# Side-chain changes in a minibinder for a Cu(I)-responsive transcriptional regulator

The target was a Cu(I)-responsive transcriptional regulator from an unclassified Saccharospirillum.

Target sequence: MQIKQASKASGLPPRTIRYYESRGLIRSQRAANGYRHYHSDDIERLQFLQRARALGFSLEECADLLALQRDPNRASAQVRDIAEQHLVDVDAKIEQLQQMKAQLSDWIRQCPGDASSHCSILEGLAQGESQSA

Starting binder sequence: GMSIKELAKEIVKNNSDPEEAAKQLIELIREKDASKEEVEVVLDILFDKFGDEALDYFDEIAKQYAKNGDFSFFAEIFDDDDD

Computed backbone of the complex, before any changes:
């Protein structure tokens, strides 16, 4: 299939598919007419990469996972180690978002939400009180 | 002192806007006369933070420089010939 069909099948934009090809994550293949051609295995790789990126894995981690997925002699510990390190990073981001949510919730609770000009949200942003406390 | 990789990571860290990050990374690539391999590292950093949208901005900006005789090798990274 050609790149537009591969894009539809994988959910990836054509530019991203070309980028993955340039980075060696999928094969560079041209049909006799000179167009890029993708086999079913290529589509499976693109779908794998799309799912891994959706979970926030870096491109380097995606490459490692794809290689391990294709290795029948892989140790599951290798895959688990990559996922566990990534989970540490995800947990750190959740903590940052929870702190942000708590700050906004506190400001919203204090803001009168009426016609008055006084607003704890604007005061906090203006004074730089967005830091965690 | 800092490598192009370290500088690219700082630019991406300090920007929430994928278009502005792409602009600053292209200026970094130009200032450092980056090799193809260094450009690939910079693109990976941009893509890891911002995803598909940032590739679109990067390509659009790079194509503008290529029209002016700059960055001609960048057109090859996103080669859409015969798509």
């Amino acid at each position: 299939m050609q790149i537009k069909q591969a894009s539809k099948a994988s959910g990836l934009p054509p530019r991203t598919i070309r980028y993955y090809e340039s980075r060696g994550l999928i094969r560079s293949q041209r049909a006799a007419n000179g167009y890029r051609h993708y086999h079913s295995d290529d589509i499976e790789r693109l779908q794998f990469l799309q799912r891994a990126r959706a979970l926030g894995f870096s491109l380097e981690e995606c490459a490692d996972l794809l290689a391990l997925q294709r290795d029948p002699n892989r140790a599951s510990a290798q895959v688990r180690d990559i996922a566990e390190q990534h989970l540490v990073d995800v947990d750190a981001k959740i903590e940052q978002l929870q702190q942000m949510k708590a700050q906004l919730s506190d400001w919203i609770r204090q803001c009168p939400g009426d016609a008055s000009s006084h607003c704890s949200i604007l005061e906090g942003l203006a004074q730089g009180e967005s830091q965690s406390a | 002192g800092m490598s192009i990789k370290e500088l690219a990571k700082e630019i991406v860290k300090n920007n929430s806007d994928p278009e502005e990050a792409a602009k600053q990374l292209i200026e970094l690539i130009r200032e450092k006369d980056a090799s193809k391999e260094e450009v690939e590292v910079v693109l990976d950093i941009l893509f890891d933070k911002f995803g598909d949208e940032a590739l679109d901005y990067f390509d659009e900006i790079a194509k503008q420089y290529a029209k002016n005789g700059d960055f001609s090798f960048f057109a090859e990274i996103f080669d859409d010939d015969d798509d």

All structures and binding effects described here were predicted by computation, and none was measured experimentally.

## The face around target Tyr19

The first round changed binder leucine 43 to lysine, aspartate 44 to glutamate and phenylalanine 78 to leucine. All the original residues contacted target Tyr19. Asp44 also touched target Leu59 and formed a salt bridge with Arg23, while Phe78 reached target Arg15 and Arg18. The substitutions produced much weaker predicted binding. No reliable complex emerged, and their individual effects could not be separated.

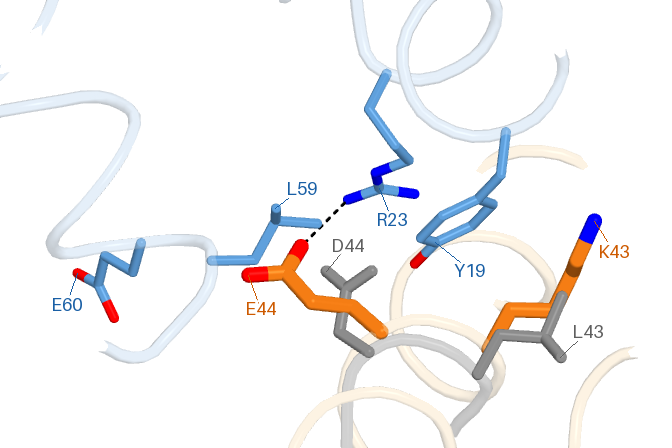
Aspartate 44 to glutamate and leucine 43 to lysine, with old side chains gray, new ones orange and target Tyr19, Arg23, Leu59 and Glu60 blue. The close-ups each come from a single predicted structure, whose polar contacts are dashed; the description keeps to bonds found in a majority of the models.

Round two took binder aspartate 44 to phenylalanine and aspartate 80, which lay against target Arg18, to tyrosine. The variant was dropped, as it was predicted to bind far worse. Its placement was uncertain; bulky rings may have fitted poorly where small acids had faced arginines.

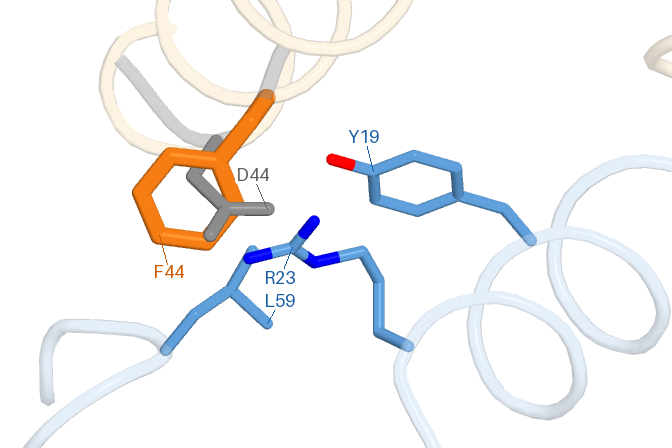
Aspartate 44 to phenylalanine, near target Tyr19, Arg23 and Leu59.

Round three combined binder aspartate 44 to tyrosine, leucine 55 to valine and aspartate 56 to leucine. Leu55 had rested on target Arg15 and Tyr19, and Asp56 had paired with Arg15. The modelled variant performed far worse than the incumbent, the best design so far. It found no dependable binding position, possibly because charge pairing and packing were disturbed together.

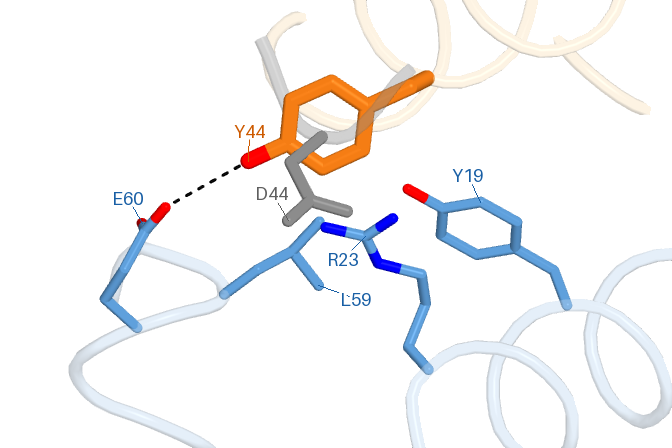
Aspartate 44 to tyrosine, amid target Tyr19, Arg23, Leu59 and Glu60.

Round four changed only binder leucine 55, against target Arg15 and Tyr19, to phenylalanine. Predicted affinity declined. The ring kept those partners, but binder Phe47 and Phe78 lost contact with Tyr19 while binder Ile77 gained it. The larger side chain probably disrupted its neighbours' packing.

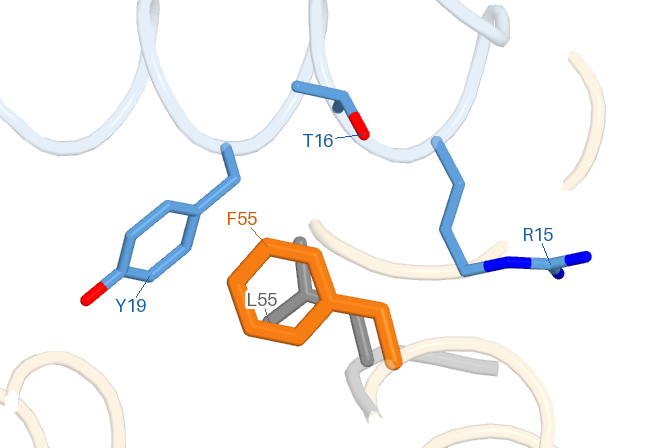
Leucine 55 to phenylalanine, beside target Arg15, Thr16 and Tyr19.

## The third helix and target Arg53 to Glu60

Round five changed binder glutamate 6, which had no lasting target contact, to aspartate, and aspartate 48 to asparagine. Asp48 had formed a salt bridge with target Arg53, touched Ser58 and hydrogen-bonded to the Leu59 backbone. The variant seemed, by prediction, to bind more strongly and became the incumbent. Asn48 gave up only the salt bridge; binder Leu55 gained target Thr16, and binder Phe78 left Tyr19. A neutral amide may have been better suited near acidic target Glu60, although neither substitution was tested alone.

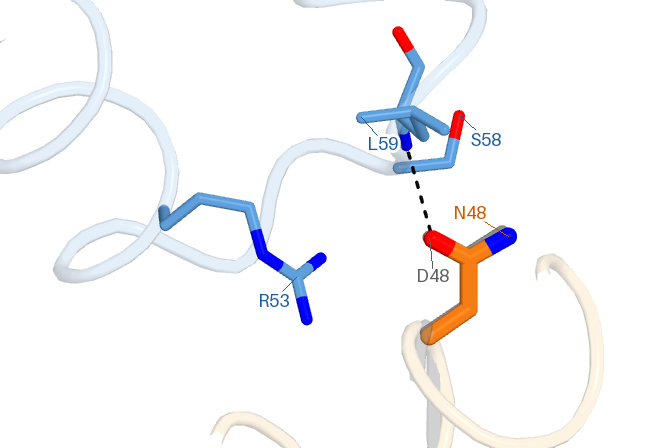
Aspartate 48 to asparagine, with target Arg53, Ser58 and Leu59.

Round six changed binder aspartate 44 to asparagine, isoleucine 77 to phenylalanine and aspartate 83 to leucine. Asp44 retained its earlier partners, Ile77 grazed target Arg15, Arg18 and Ser22, and Asp83 touched target Pro14 and paired with Arg18. The result was much weaker computed binding. Without a credible complex, the cause remained unclear.

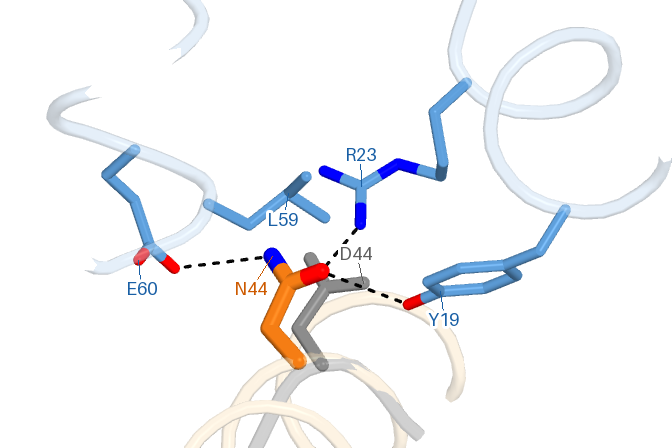
Aspartate 44 to asparagine, near target Tyr19, Arg23, Leu59 and Glu60.

Round seven took binder aspartate 44 to alanine, phenylalanine 47 to tyrosine and aspartate 59 to alanine. The aspartates had paired with target Arg23 and Arg15, respectively, and Phe47 sat among target Thr16, Tyr19, Tyr20, Arg53 and Leu59. Predicted binding showed neither gain nor loss, so the incumbent stayed. Tyr47 added a hydrogen bond to target Tyr20, and binder Glu60 took over the pairing with Arg15. These gains perhaps offset the lost salt bridges.

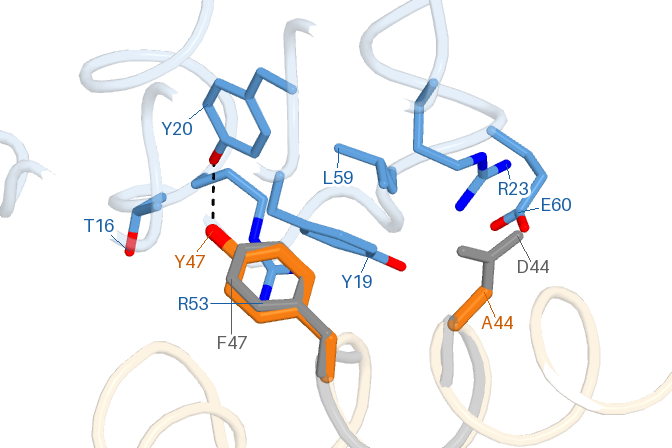
Phenylalanine 47 to tyrosine and aspartate 44 to alanine, with target Tyr19, Tyr20, Arg23 and Arg53 among the residues drawn.

Round eight changed binder aspartate 44 to leucine, aspartate 59 to alanine and glutamate 76 to lysine. Both aspartates again began in salt bridges, whereas Glu76 only brushed target Arg36. The modelled variant performed on par with the incumbent and was not kept. Leu44 nestled against target Arg23, Leu59 and Glu60, but the binder's tail lost contacts with target Arg30, Tyr35 and Arg36. New packing may have balanced the lost polar interactions.

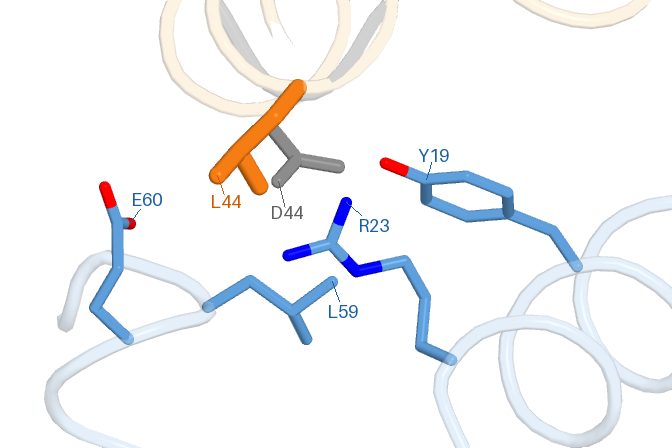
Aspartate 44 to leucine, among target Tyr19, Arg23, Leu59 and Glu60.

Round nine isolated binder phenylalanine 47 to tyrosine, in the pocket lined by target Thr16, Tyr19, Tyr20, Arg53 and Leu59. Predicted affinity improved, and the substitution was carried forward. The ring kept most of its packing, though not with Leu59, and its hydroxyl probably supplied the gain by bonding to Tyr20. The alanines in round seven had apparently masked this benefit.

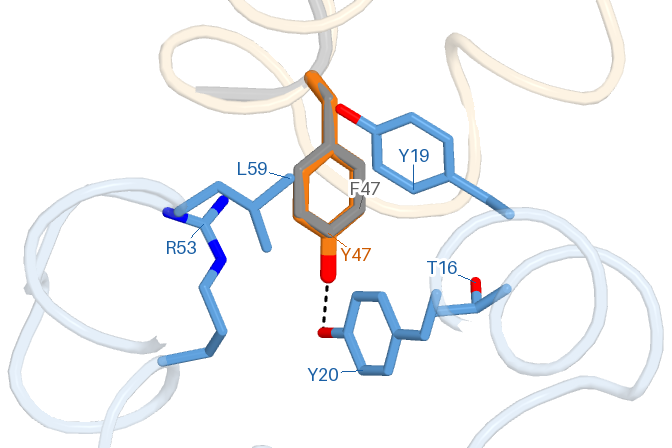
Phenylalanine 47 to tyrosine, surrounded by target Thr16, Tyr19, Tyr20, Arg53 and Leu59.

Round ten combined binder leucine 7 to lysine, valine 39 to alanine and aspartate 44 to leucine. Only Asp44 had steadily engaged the target, at Tyr19 and Arg23. The variant appeared in the models to bind more strongly and replaced the incumbent. Leu44 again met target Arg23, Leu59 and Glu60, while binder Tyr47 regained Leu59 and binder Asn48 hydrogen-bonded to target Glu60. Hydrophobic packing plausibly outweighed the lost salt bridge, although the accompanying substitutions may have contributed.

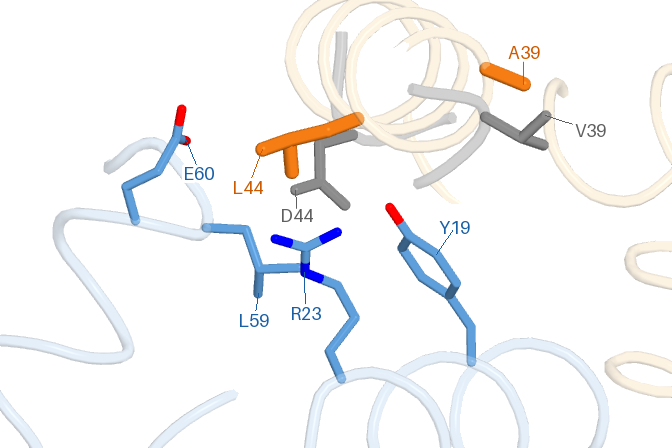
Aspartate 44 to leucine and valine 39 to alanine, with target Tyr19, Arg23, Leu59 and Glu60.

## Around target Arg15, Tyr20 and Arg23

Round eleven changed binder leucine 55 to lysine, aspartate 56 to asparagine and isoleucine 77 to tryptophan. Leu55 had covered target Arg15, Thr16 and Tyr19, Asp56 had paired with Arg15, and Ile77 had skimmed Arg18, Tyr19 and Ser22. These substitutions produced far weaker predicted binding. No convincing arrangement was found; adding a positive charge and removing a negative one beside Arg15 was a plausible cause.

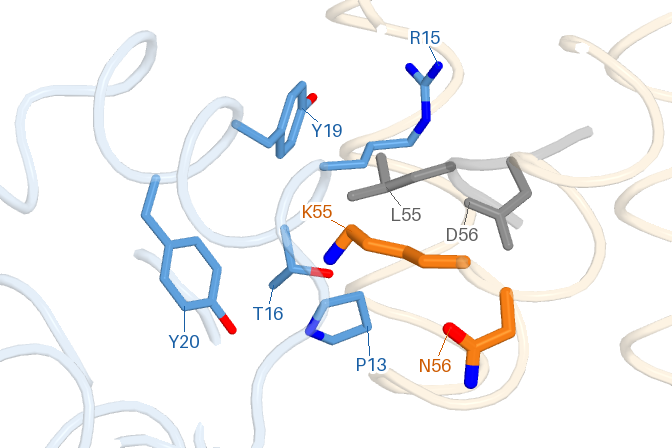
Leucine 55 to lysine and aspartate 56 to asparagine, near target Pro13, Arg15, Thr16, Tyr19 and Tyr20.

Round twelve took binder glutamate 40, now only in slight contact with target Arg23, to methionine. The variant was discarded, with far worse computed binding. It could not be placed reliably, an effect that so marginal a contact did not explain.

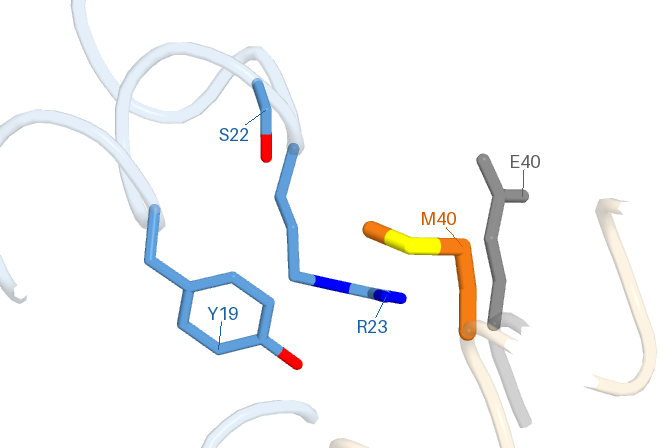
Glutamate 40 to methionine, overlaid on the earlier pose beside target Tyr19, Ser22 and Arg23.

Round thirteen changed binder leucine 44, against target Arg23, Leu59 and Glu60, to valine. The modelled variant performed worse than the incumbent. Valine kept only Leu59, suggesting that it was too short to span the patch.

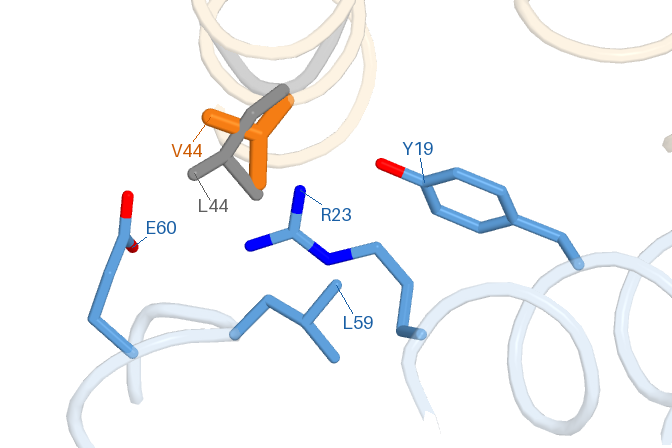
Leucine 44 to valine, with target Tyr19, Arg23, Leu59 and Glu60.

Round fourteen changed binder tyrosine 47, which filled its pocket and bonded to target Tyr20, to threonine. Predicted affinity declined steeply. Thr47 still reached target Tyr19 and Arg53, but binder Asp52 shifted from target Pro13 and Thr16 to Tyr20 and Arg53. A hydroxyl without the ring apparently could not fill the site.

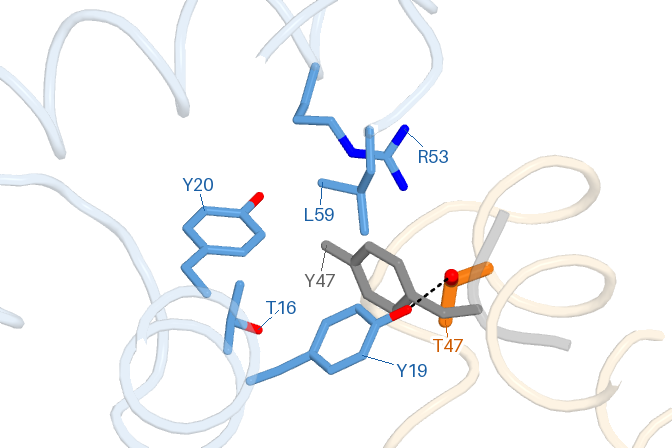
Tyrosine 47 to threonine, among target Thr16, Tyr19, Tyr20, Arg53 and Leu59.

Round fifteen paired binder glutamate 40 to methionine with alanine 66 to leucine. Glu40 brushed target Arg23, and Ala66 had no persistent partner. Computed binding appeared far weaker than the incumbent's. Again no stable placement emerged, so Leu66 had not rescued the methionine.

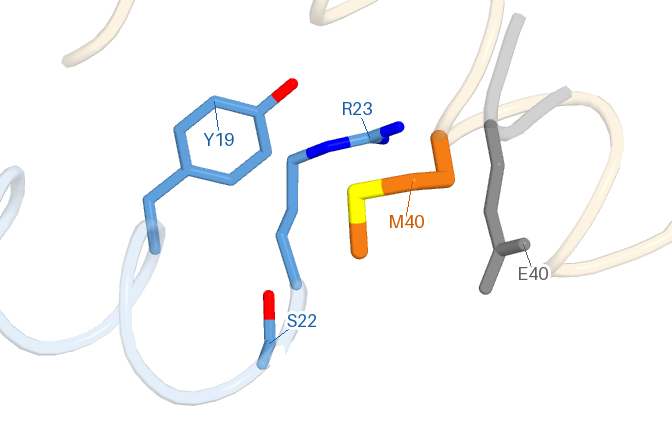
Glutamate 40 to methionine, superimposed on the earlier pose near target Tyr19, Ser22 and Arg23.

## The binder's tail and Phe78

Round sixteen changed binder aspartate 83, which lightly touched target Tyr35, to valine. This left predicted binding essentially unaltered, and the incumbent remained. Val83 settled against Tyr35, but a contact at the probably mobile chain end seemed to add little.

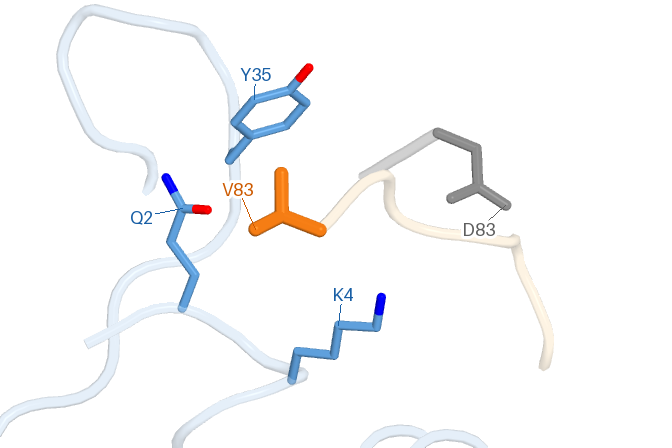
Aspartate 83 to valine, with the old binder overlaid on the new pose near target Gln2, Lys4 and Tyr35.

Round seventeen combined binder glutamate 40 to glutamine, aspartate 59 to alanine and phenylalanine 78 to leucine. Glu40 had grazed target Arg23, Asp59 had paired with Arg15, and Phe78 had rested on Arg15 and Tyr19. With no predicted gain or loss, the variant was set aside. Gln40 still grazed Arg23, and Leu78 traded the ring's packing for a backbone hydrogen bond to target Arg18. New salt bridges, from binder Glu60 to target Arg15 and binder Asp82 to target Arg36, may have compensated.

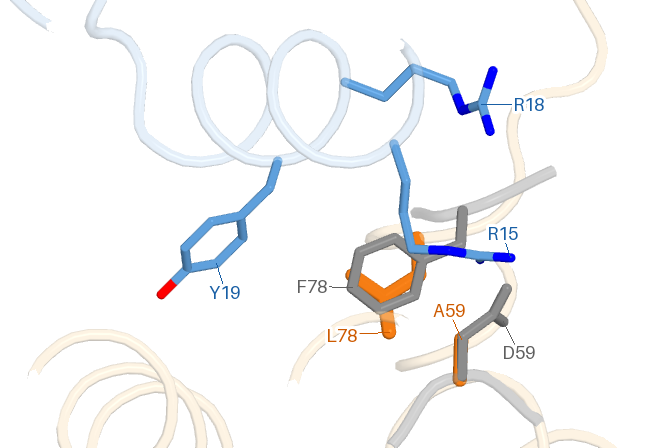
Phenylalanine 78 to leucine and aspartate 59 to alanine, beside target Arg15, Arg18 and Tyr19.

Round eighteen changed binder leucine 43 to tyrosine and phenylalanine 78 to glutamine. Both had lain against target Tyr19, with Phe78 also touching Arg15. The modelled variant performed far worse than the incumbent. It had no trustworthy pose, perhaps because the nonpolar cover over Tyr19 had become more polar and changed shape.

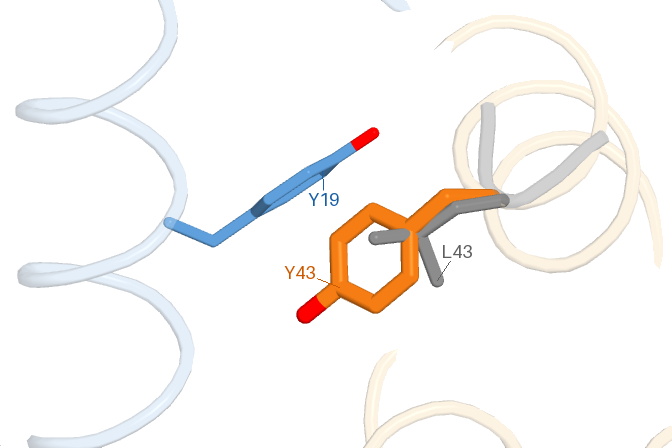
Leucine 43 to tyrosine, overlaid on the earlier pose at target Tyr19.

## What the predictions favored

The best design was that of round ten, which carried Asp6, Lys7, Ala39, Leu44, Tyr47 and Asn48. It was predicted to bind far better than the starting binder, through a confidently modelled interface.

Final binder sequence: GMSIKDKAKEIVKNNSDPEEAAKQLIELIREKDASKEEAEVVLLILYNKFGDEALDYFDEIAKQYAKNGDFSFFAEIFDDDDD

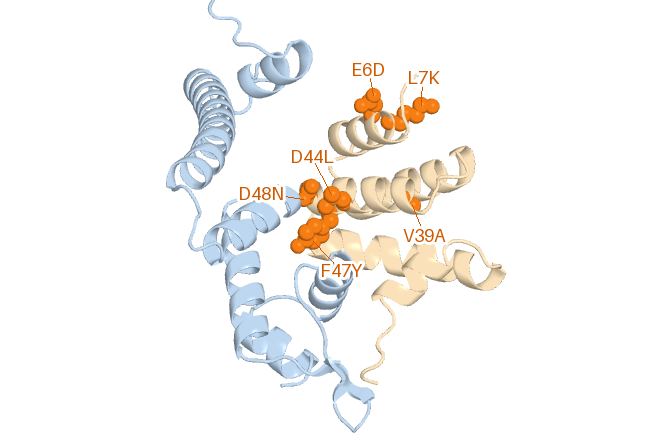
The final complex, with the target pale blue, the binder pale orange and side chains that differ from the start as orange spheres.

The predictions favored a closely fitted, largely nonpolar surface around target Tyr19. Binder position 47 gave the clearest lesson: tyrosine filled the pocket and hydrogen-bonded to target Tyr20, outperforming phenylalanine and, by a wide margin, threonine. Leucine was preferred to valine at binder position 44 and to phenylalanine at 55. Binder Leu43 and Phe78 completed the cover, although leucine at 78 was tolerated in one combination.

Around this core, the models favored polar partners: binder Asn48 by target Ser58 to Glu60, binder Asp52 at target Thr16, binder Asp56 and Asp59 at target Arg15, and an acidic tail toward target Arg18 and Arg30. Individual salt bridges were often dispensable. The predictions argued against methionine at binder position 40 and, less firmly because they came only in combinations, against aromatic residues at 44 or lysine and other polar groups at 43, 55 and 78.